Biochemist: The target is a bacterial BrnT family toxin: MWDWDEEKRRSNLAKHGVDFAAIEDFEWSSALIRTDARRDYSELREAALGLIGPRVHFVAFTRRSGRIRIICLRKANGREEKLWIAERGS

The starting antibody Fv, numbered sequentially along each chain, is: VH: EVQLVQSGAEVKKPGESLKISCKGSGYNFTDYAIGWVRQMPGKGLEWMGMIVPFYDYTYYSEKFKVQVTISADKSISTAYLQWSSLKASDTAMYYCARTERRRGIRKEYWGQGTLVTVSS VL: DIVMTQTPLSLSVTPGQPASISCRSSQSLENLFGVDLLHWYLQKPGQSPQLLIYEASKRASGVPDRFSGSGSGTDFTLKISRVEAEDVGVYYCMQDIQLPETFGQGTKVEIK

Predicted structure:
Amino acid sequence: MWDWDEEKRRSNLAKHGVDFAAIEDFEWSSALIRTDARRDYSELREAALGLIGPRVHFVAFTRRSGRIRIICLRKANGREEKLWIAERGS
Amino acid sequence: EVQLVQSGAEVKKPGESLKISCKGSGYNFTDYAIGWVRQMPGKGLEWMGMIVPFYDYTYYSEKFKVQVTISADKSISTAYLQWSSLKASDTAMYYCARTERRRGIRKEYWGQGTLVTVSS
Amino acid sequence: DIVMTQTPLSLSVTPGQPASISCRSSQSLENLFGVDLLHWYLQKPGQSPQLLIYEASKRASGVPDRFSGSGSGTDFTLKISRVEAEDVGVYYCMQDIQLPETFGQGTKVEIK
């Protein structure tokens, strides 16, 4: 199960135009997932690129005792879209 | 209303080419991926692959990767499945399908199917 | 590829009696958020498949409450509490946790 900080949800919506609730529609089967294990001093940080509707989105999250906390959710930038296409292409 | 309408049944001979279509209406065609599913006579469902029209991105199940080509024409809201050289083993019903996820609710829309018969 | 195994492959059921179909996957279908990406379909004779249950236990729009799904991880069950004549067809489980998406072999349900 996942959660988020409500203030962070409002900030993310204001900044990126994306509500964290949209994570329910994220397509995990074709997602590109990365873990930042090299830089995690206090908690594991992970990111994923995947589709919400027609567009690739970026989500950043951490794991906490069997729960996942959403930190950021936004449309992918051009470089991230190209990465998703290249890594998921056959 | 959302609809996927497929081209009509085909009777072909081995070695012939074929391109079947799936036209989407009632929604913005580039907003959703289109998947293709095969059902051989008397057999179960097999996922073949998909296209994401927004990116012109295709993914194929390994079994079908060199057997078919999946494509789309966004200007007429149509996805395609095509063979360059049909085999008798391509005889099957072919479905296109679209999945919609919105606010945690899943909906699916399926074409009516296209029967392809390949025989000498 | 994730292999999906259904049992039984066919059922013959007296109208009004329950039916139960098992689906087992070769690896966990649970995504990072604890949601099982396992879906059930019914293909009635001569028709396209239709979604019955998604995410293991959620009924699709318009699906009667006599249909229920349960299970998690690798082991899932579809139950029909009282089989009706309109429930005849082939039932499939399907996963979309990873590409390629894969279906079970199907379970044919008939009225005896």
């Amino acid at each position: 199960m996942w959660d988020w900080d409500e203030e962070k949800r409002r900030s993310n919506l204001a900044k990126h135009g994306v509500d964290f609730a949209a994570i329910e529609d994220f397509e995990w089967s074709s997602a590109l997932i990365r873990t930042d294990a090299r830089r995690d001093y206090s908690e594991l940080r992970e990111a994923a690129l995947g589709l919400i509707g027609p567009r690739v989105h970026f989500v950043a999250f951490t794991r906490r005792s069997g729960r996942i906390r959403i930190i950021c959710l936004r449309k992918a930038n051009g470089r991230e879209e190209k990465l998703w296409i290249a890594e998921r292409g056959s | 209303e959302v609809q996927l309408v497929q081209s009509g049944a085909e009777v072909k001979k081995p070695g012939e080419s074929l391109k079947i279509s799936c036209k989407g209406s009632g929604y913005n065609f580039t907003d959703y991926a289109i998947g293709w599913v095969r059902q051989m006579p008397g057999k179960g469902l097999e996922w073949m692959g998909m296209i994401v029209p927004f990116y012109d991105y295709t993914y194929y199940s390994e079994k079908f990767k060199v057997q078919v080509t999946i494509s789309a024409d966004k200007s007429i809201s149509t996805a395609y499945l095509q063979w360059s050289s049909l085999k008798a083993s391509d005889t099957a019903m072919y479905y296109c399908a679209r999945t919609e996820r919105r606010r945690g609710i899943r909906k699916e829309y399926w074409g009516q199917g296209t029967l392809v018969t390949v025989s000498s | 590829d994730i292999v999906m195994t259904q049992t039984p492959l066919s059922l013959s059921v007296t109208p009004g009696q329950p039916a139960s179909i098992s689906c087992r996957s070769s690896q966990s279908l649970e995504n990072l958020f604890g949601v099982d990406l396992l879906h059930w379909y019914l293909q009635k004779p001569g028709q396209s498949p239709q979604l019955l249950i998604y995410e293991a236990s959620k009924r699709a729009s318009g699906v009667p409450d006599r249909f229920s799904g349960s299970g998690s991880g690798t082991d899932f069950t579809l139950k029909i509490s009282r089989v009706e004549a309109e429930d005849v067809g082939v039932y499939y489980c399907m996963q979309d946790i990873q590409l390629p998406e894969t279906f079970g072999q199907g379970t044919k349900v008939e009225i005896k």

Structural biologist: Every structure and binding effect we discuss is predicted by computation, not measured.

Biochemist: What does heavy Y55→F do?

Structural biologist: The tyrosine lies against the target's L51, R55 and I85, and hydrogen-bonds to E81 and the V56 backbone. The candidate ranks far worse than the start, our template. It has no reliable pose, probably because those bonds need the hydroxyl that phenylalanine lacks.

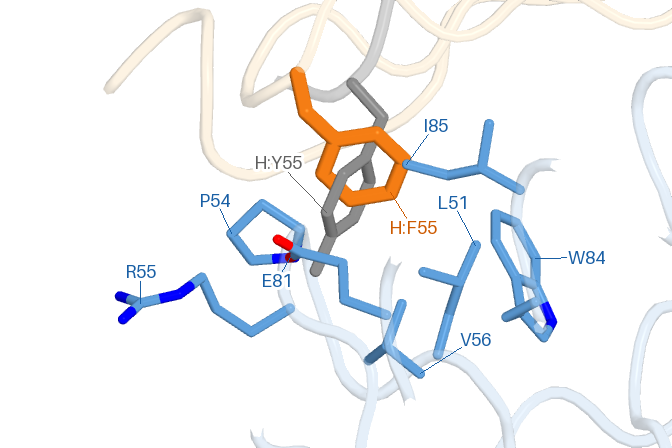
Heavy Y55→F, with the old side chain gray, the new one orange, and target residues including V56 and E81 blue. These views use one predicted model apiece and draw its polar contacts as dashes; only those that persist from model to model count as bonds in the text.

Biochemist: And heavy R102→Y?

Structural biologist: This arginine only grazes the target's D25. With tyrosine, the candidate scores far below the template and cannot be placed with confidence. So light a contact hardly explains that, though positive charge may suit this acidic patch.

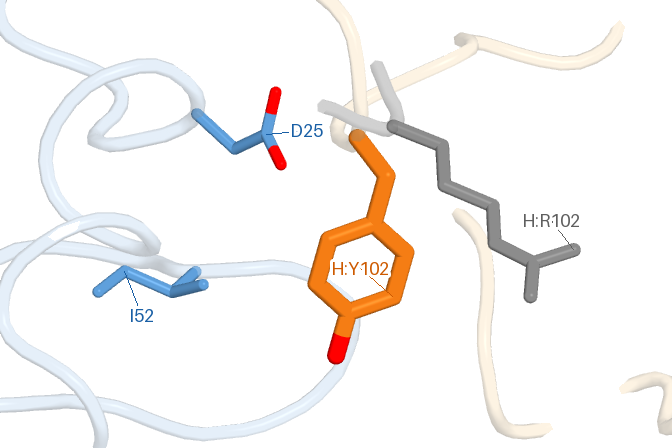
Heavy R102→Y beside target D25 and I52.

Biochemist: How does heavy Y57→N fare?

Structural biologist: The tyrosine rests on the target's W84 and R88 and hydrogen-bonds to the R88 backbone. Asparagine ranks far worse, leaving the pose uncertain. A small polar side chain presumably covers the tryptophan poorly.

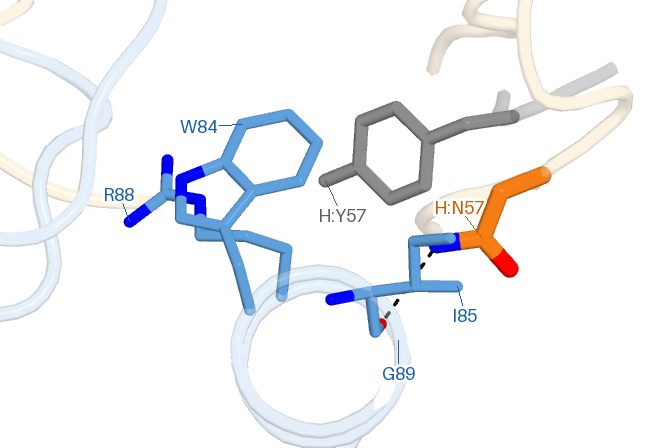
Heavy Y57→N near target W84 and R88.

Biochemist: What about heavy F54→D?

Structural biologist: The ring leans on the target's P54 and R55. The substitution scores far below the template, with no dependable pose. Aspartate could in principle pair with that arginine, but nonpolar contact seems to matter more.

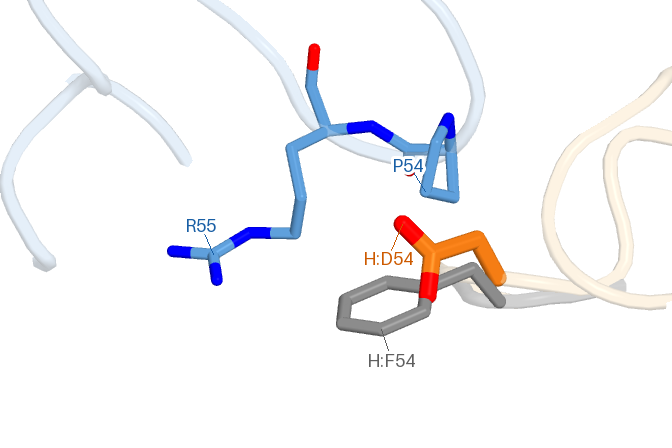
Heavy F54→D overlaid on the template's pose, with target P54 and R55.

Biochemist: What happens with light F33→Y?

Structural biologist: This phenylalanine nestles among the target's W2, I23, W28, I68 and I70, and its backbone hydrogen-bonds to that of M1. Tyrosine ranks worse. Its contacts are uncertain, but a hydroxyl is probably costly to bury in such greasy surroundings.

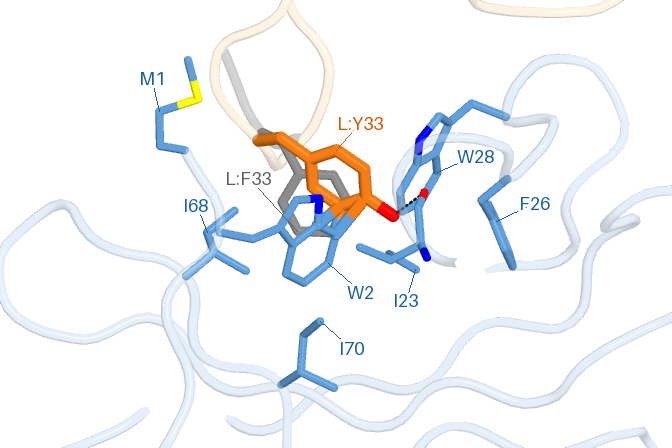
Light F33→Y among target W2, I23, W28, I68 and I70.

Biochemist: And heavy F54→Y?

Structural biologist: That is the ring on the target's P54 and R55 again. The candidate ranks about level, so the template stays. Tyrosine keeps both contacts, suggesting that the ring is what counts and that a hydroxyl is tolerated.

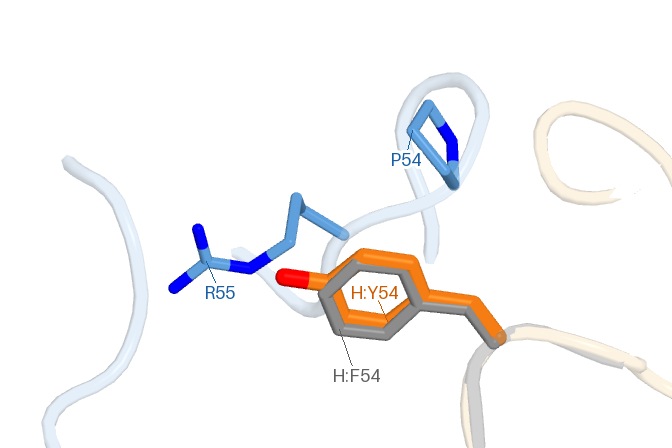
Heavy F54→Y beside target P54 and R55.

Biochemist: Where does heavy Y57→T land?

Structural biologist: It replaces the tyrosine covering the target's W84 and R88, and scores far below the template. No trustworthy pose emerges. Like asparagine, threonine may offer too little nonpolar surface.

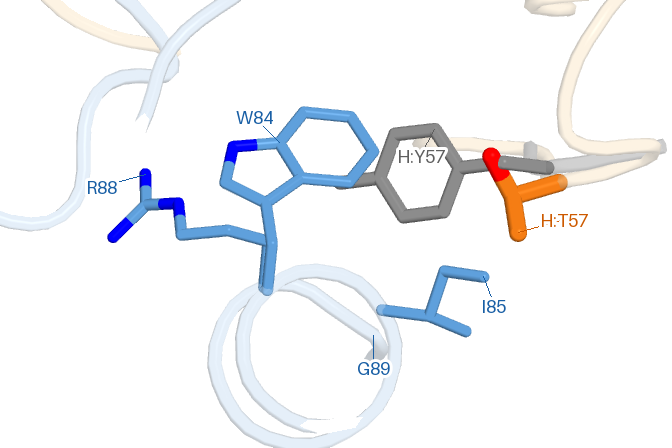
Heavy Y57→T overlaid on the template's pose, with target W84 and R88.

Biochemist: What does light I97→Y do?

Structural biologist: The isoleucine just brushes the target's W28 and S29. This candidate ranks worse, and its placement is unclear. Perhaps the edge of the interface has no room for a large ring.

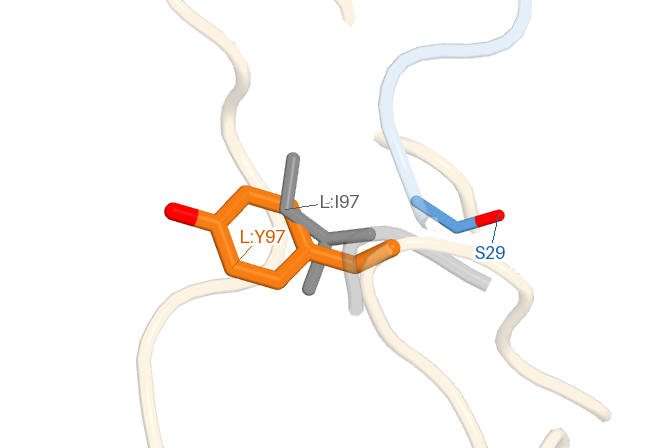
Light I97→Y near target S29.

Biochemist: And next door, light D96→T?

Structural biologist: The aspartate makes only glancing contact with the target's S29. Threonine scores far below the template, without a reliable pose. Target contacts don't explain this; the aspartate may help shape the antibody's own loops.

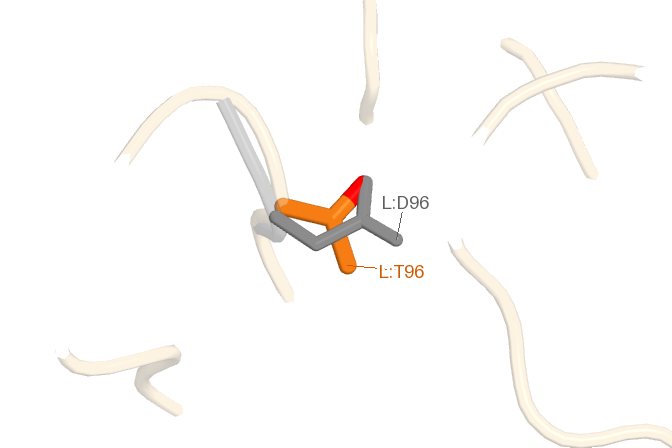
Light D96→T overlaid on the template's pose, with no target residue close enough to draw.

Biochemist: How about heavy Y57→I?

Structural biologist: Again the outgoing tyrosine touches the target's W84 and bonds to the R88 backbone. Isoleucine ranks better, and this candidate becomes the template. The hydrogen bond goes, isoleucine meets the target's W84 and G89, and heavy Y55 now reaches W84 too. Considering asparagine and threonine, I infer that this position needs hydrophobic bulk more than a hydrogen bond.

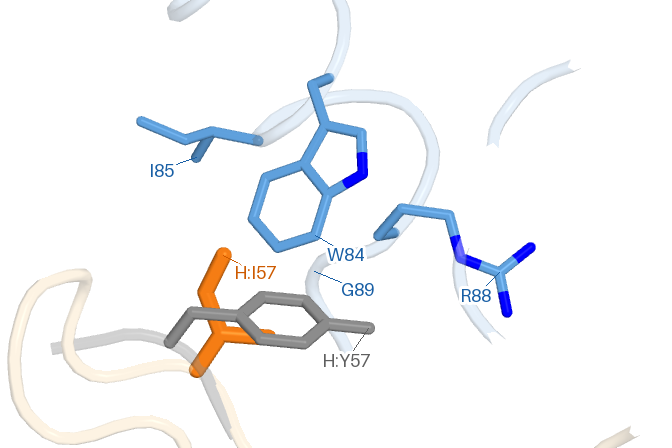
Heavy Y57→I with target W84, R88 and G89.

Biochemist: On that template, what does heavy Y55→M do?

Structural biologist: The tyrosine sits against the target's L51, R55, W84 and I85, still bonded to V56 and E81. Methionine ranks far worse and yields no convincing pose. As with phenylalanine, hydrophobicity alone apparently cannot replace the hydrogen bonds.

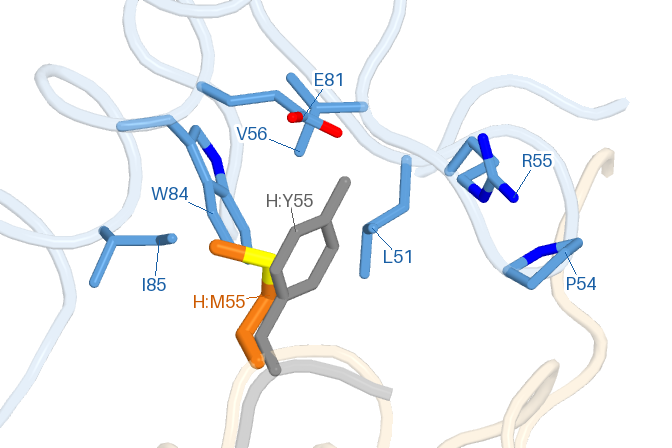
Heavy Y55→M overlaid on the template's pose, with target L51, V56, E81 and W84.

Biochemist: And light L32→P?

Structural biologist: The leucine contacts the target's W28, I33 and F61. Proline scores far above the template and is carried forward. It keeps the target's W28 and F61, loses I33, and adds a hydrogen bond from its backbone to R63, while light F33 gives up its backbone bond to the target's M1. Proline's rigidity may hold the loop in a shape that fits this patch.

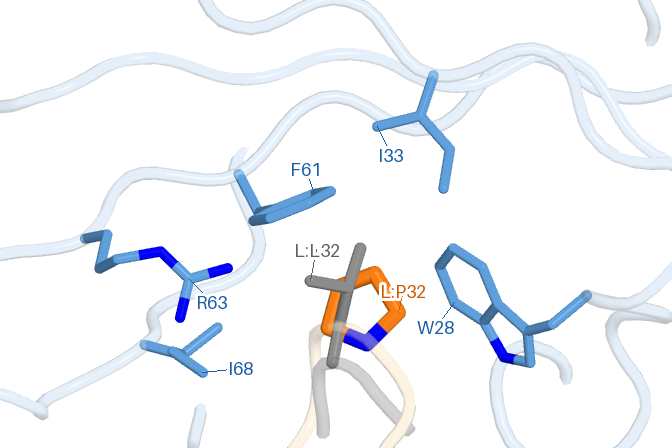
Light L32→P with target W28, I33, F61 and R63.

Biochemist: What about the pair light I97→V/E101→K?

Structural biologist: The isoleucine skims the target's W28 and S29, and the glutamate has no consistent target contact. Together the substitutions rank better, and both enter the template. Valine skims the same residues, and lysine just reaches the target's S29.

Elsewhere, heavy I57 gains contact with target R88, and light P32 with target I33, while light D96 ends up near the like-charged target E27. Heavy R101 loses packing against E27 but keeps their salt bridge, and heavy R102 loses a backbone bond to target D25. Lysine might offset the nearby negative charge, but neither substitution can be credited alone.

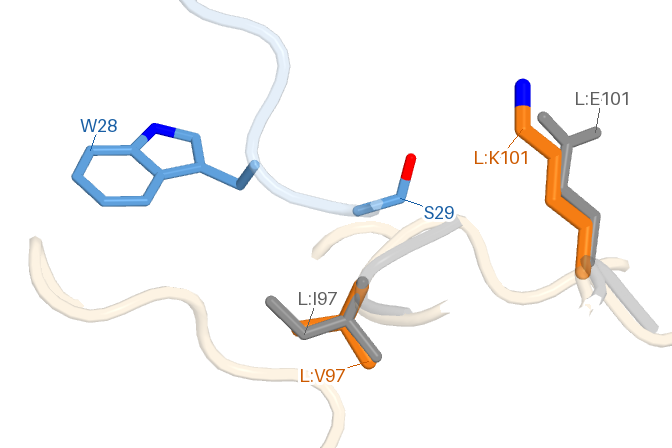
Light I97→V/E101→K near target W28 and S29.

Biochemist: How does light F33→L compare?

Structural biologist: The ring now touches the target's W2, I23, W28, F61, I68 and I70. Leucine scores about the same, so the template keeps phenylalanine. Only the tryptophan contacts remain, which suggests that a nonpolar side chain reaching them is enough.

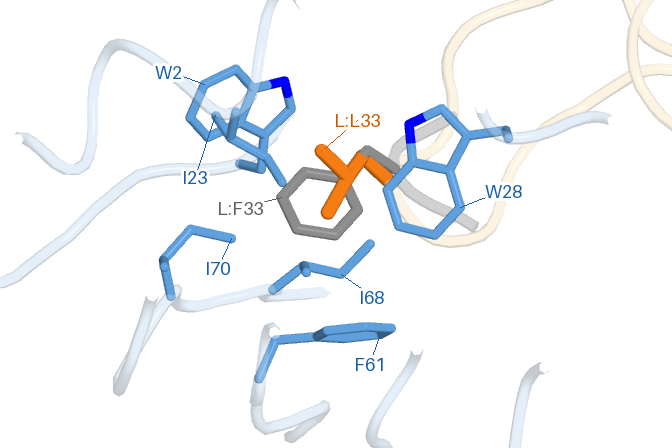
Light F33→L among target W2, I23, W28, F61, I68 and I70.

Biochemist: And heavy R101→E?

Structural biologist: The arginine lies against the target's D25 and forms a salt bridge with E27. Glutamate ranks worse and is not kept. It still touches D25, but the bridge is gone, and the acidic neighbours probably repel it.

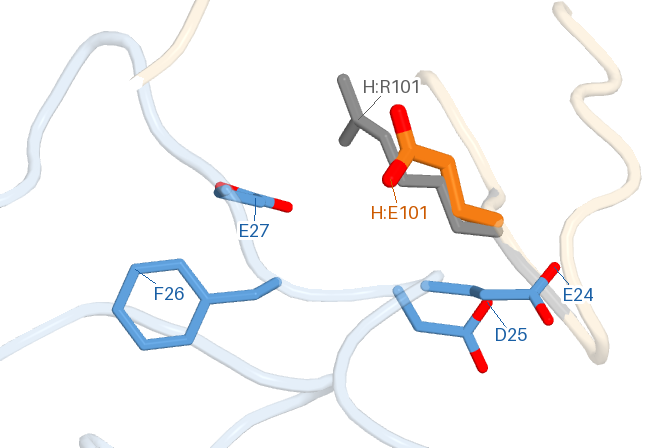
Heavy R101→E beside target E24, D25 and E27.

Biochemist: Which candidate ranks best overall?

Structural biologist: The one with heavy Y57→I and light L32→P/I97→V/E101→K, which scores far above the start and has a confidently predicted interface: VH: EVQLVQSGAEVKKPGESLKISCKGSGYNFTDYAIGWVRQMPGKGLEWMGMIVPFYDITYYSEKFKVQVTISADKSISTAYLQWSSLKASDTAMYYCARTERRRGIRKEYWGQGTLVTVSS VL: DIVMTQTPLSLSVTPGQPASISCRSSQSLENPFGVDLLHWYLQKPGQSPQLLIYEASKRASGVPDRFSGSGSGTDFTLKISRVEAEDVGVYYCMQDVQLPKTFGQGTKVEIK

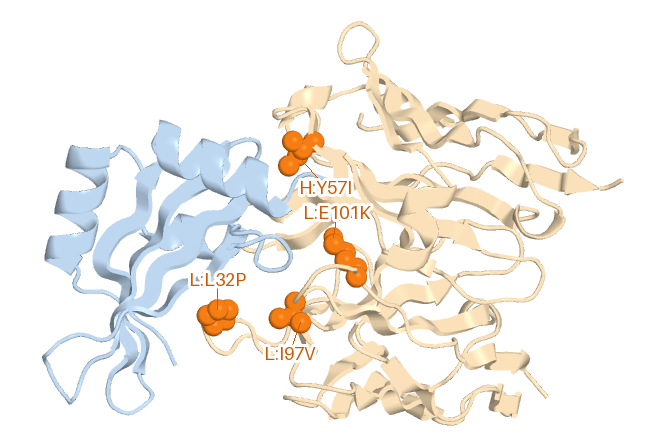
The whole final complex, with the target pale blue, the binder pale orange, and side chains that differ from the start as orange spheres.

Biochemist: So what does this target want from a binder?

Structural biologist: The predictions favor two largely hydrophobic contact areas, plus positive charge facing an acidic stretch. In the first area, heavy 55 needs tyrosine to bond with the target's V56 and E81. Beside it, heavy 54 prefers an aromatic ring against target P54 and R55, and heavy 57 a sizeable hydrophobe on target W84, with isoleucine the best of those tried.

In the second, around target W28, they favor proline at light 32 and phenylalanine or leucine at light 33. Nearby, light L99 covers target S29 and S30, and light V97 and K101 are favored as a pair. Facing target D25 and E27, arginine is preferred at heavy 101 and 102.

For predicted binding, avoid removing the heavy 55 hydroxyl, putting small polar residues at heavy 54 or 57, reversing the charge at heavy 101, or placing tyrosine at light 33 or 97. And don't assume that sparse contact makes a position free to change: the substitutions at heavy R102 and light D96 both rank far worse.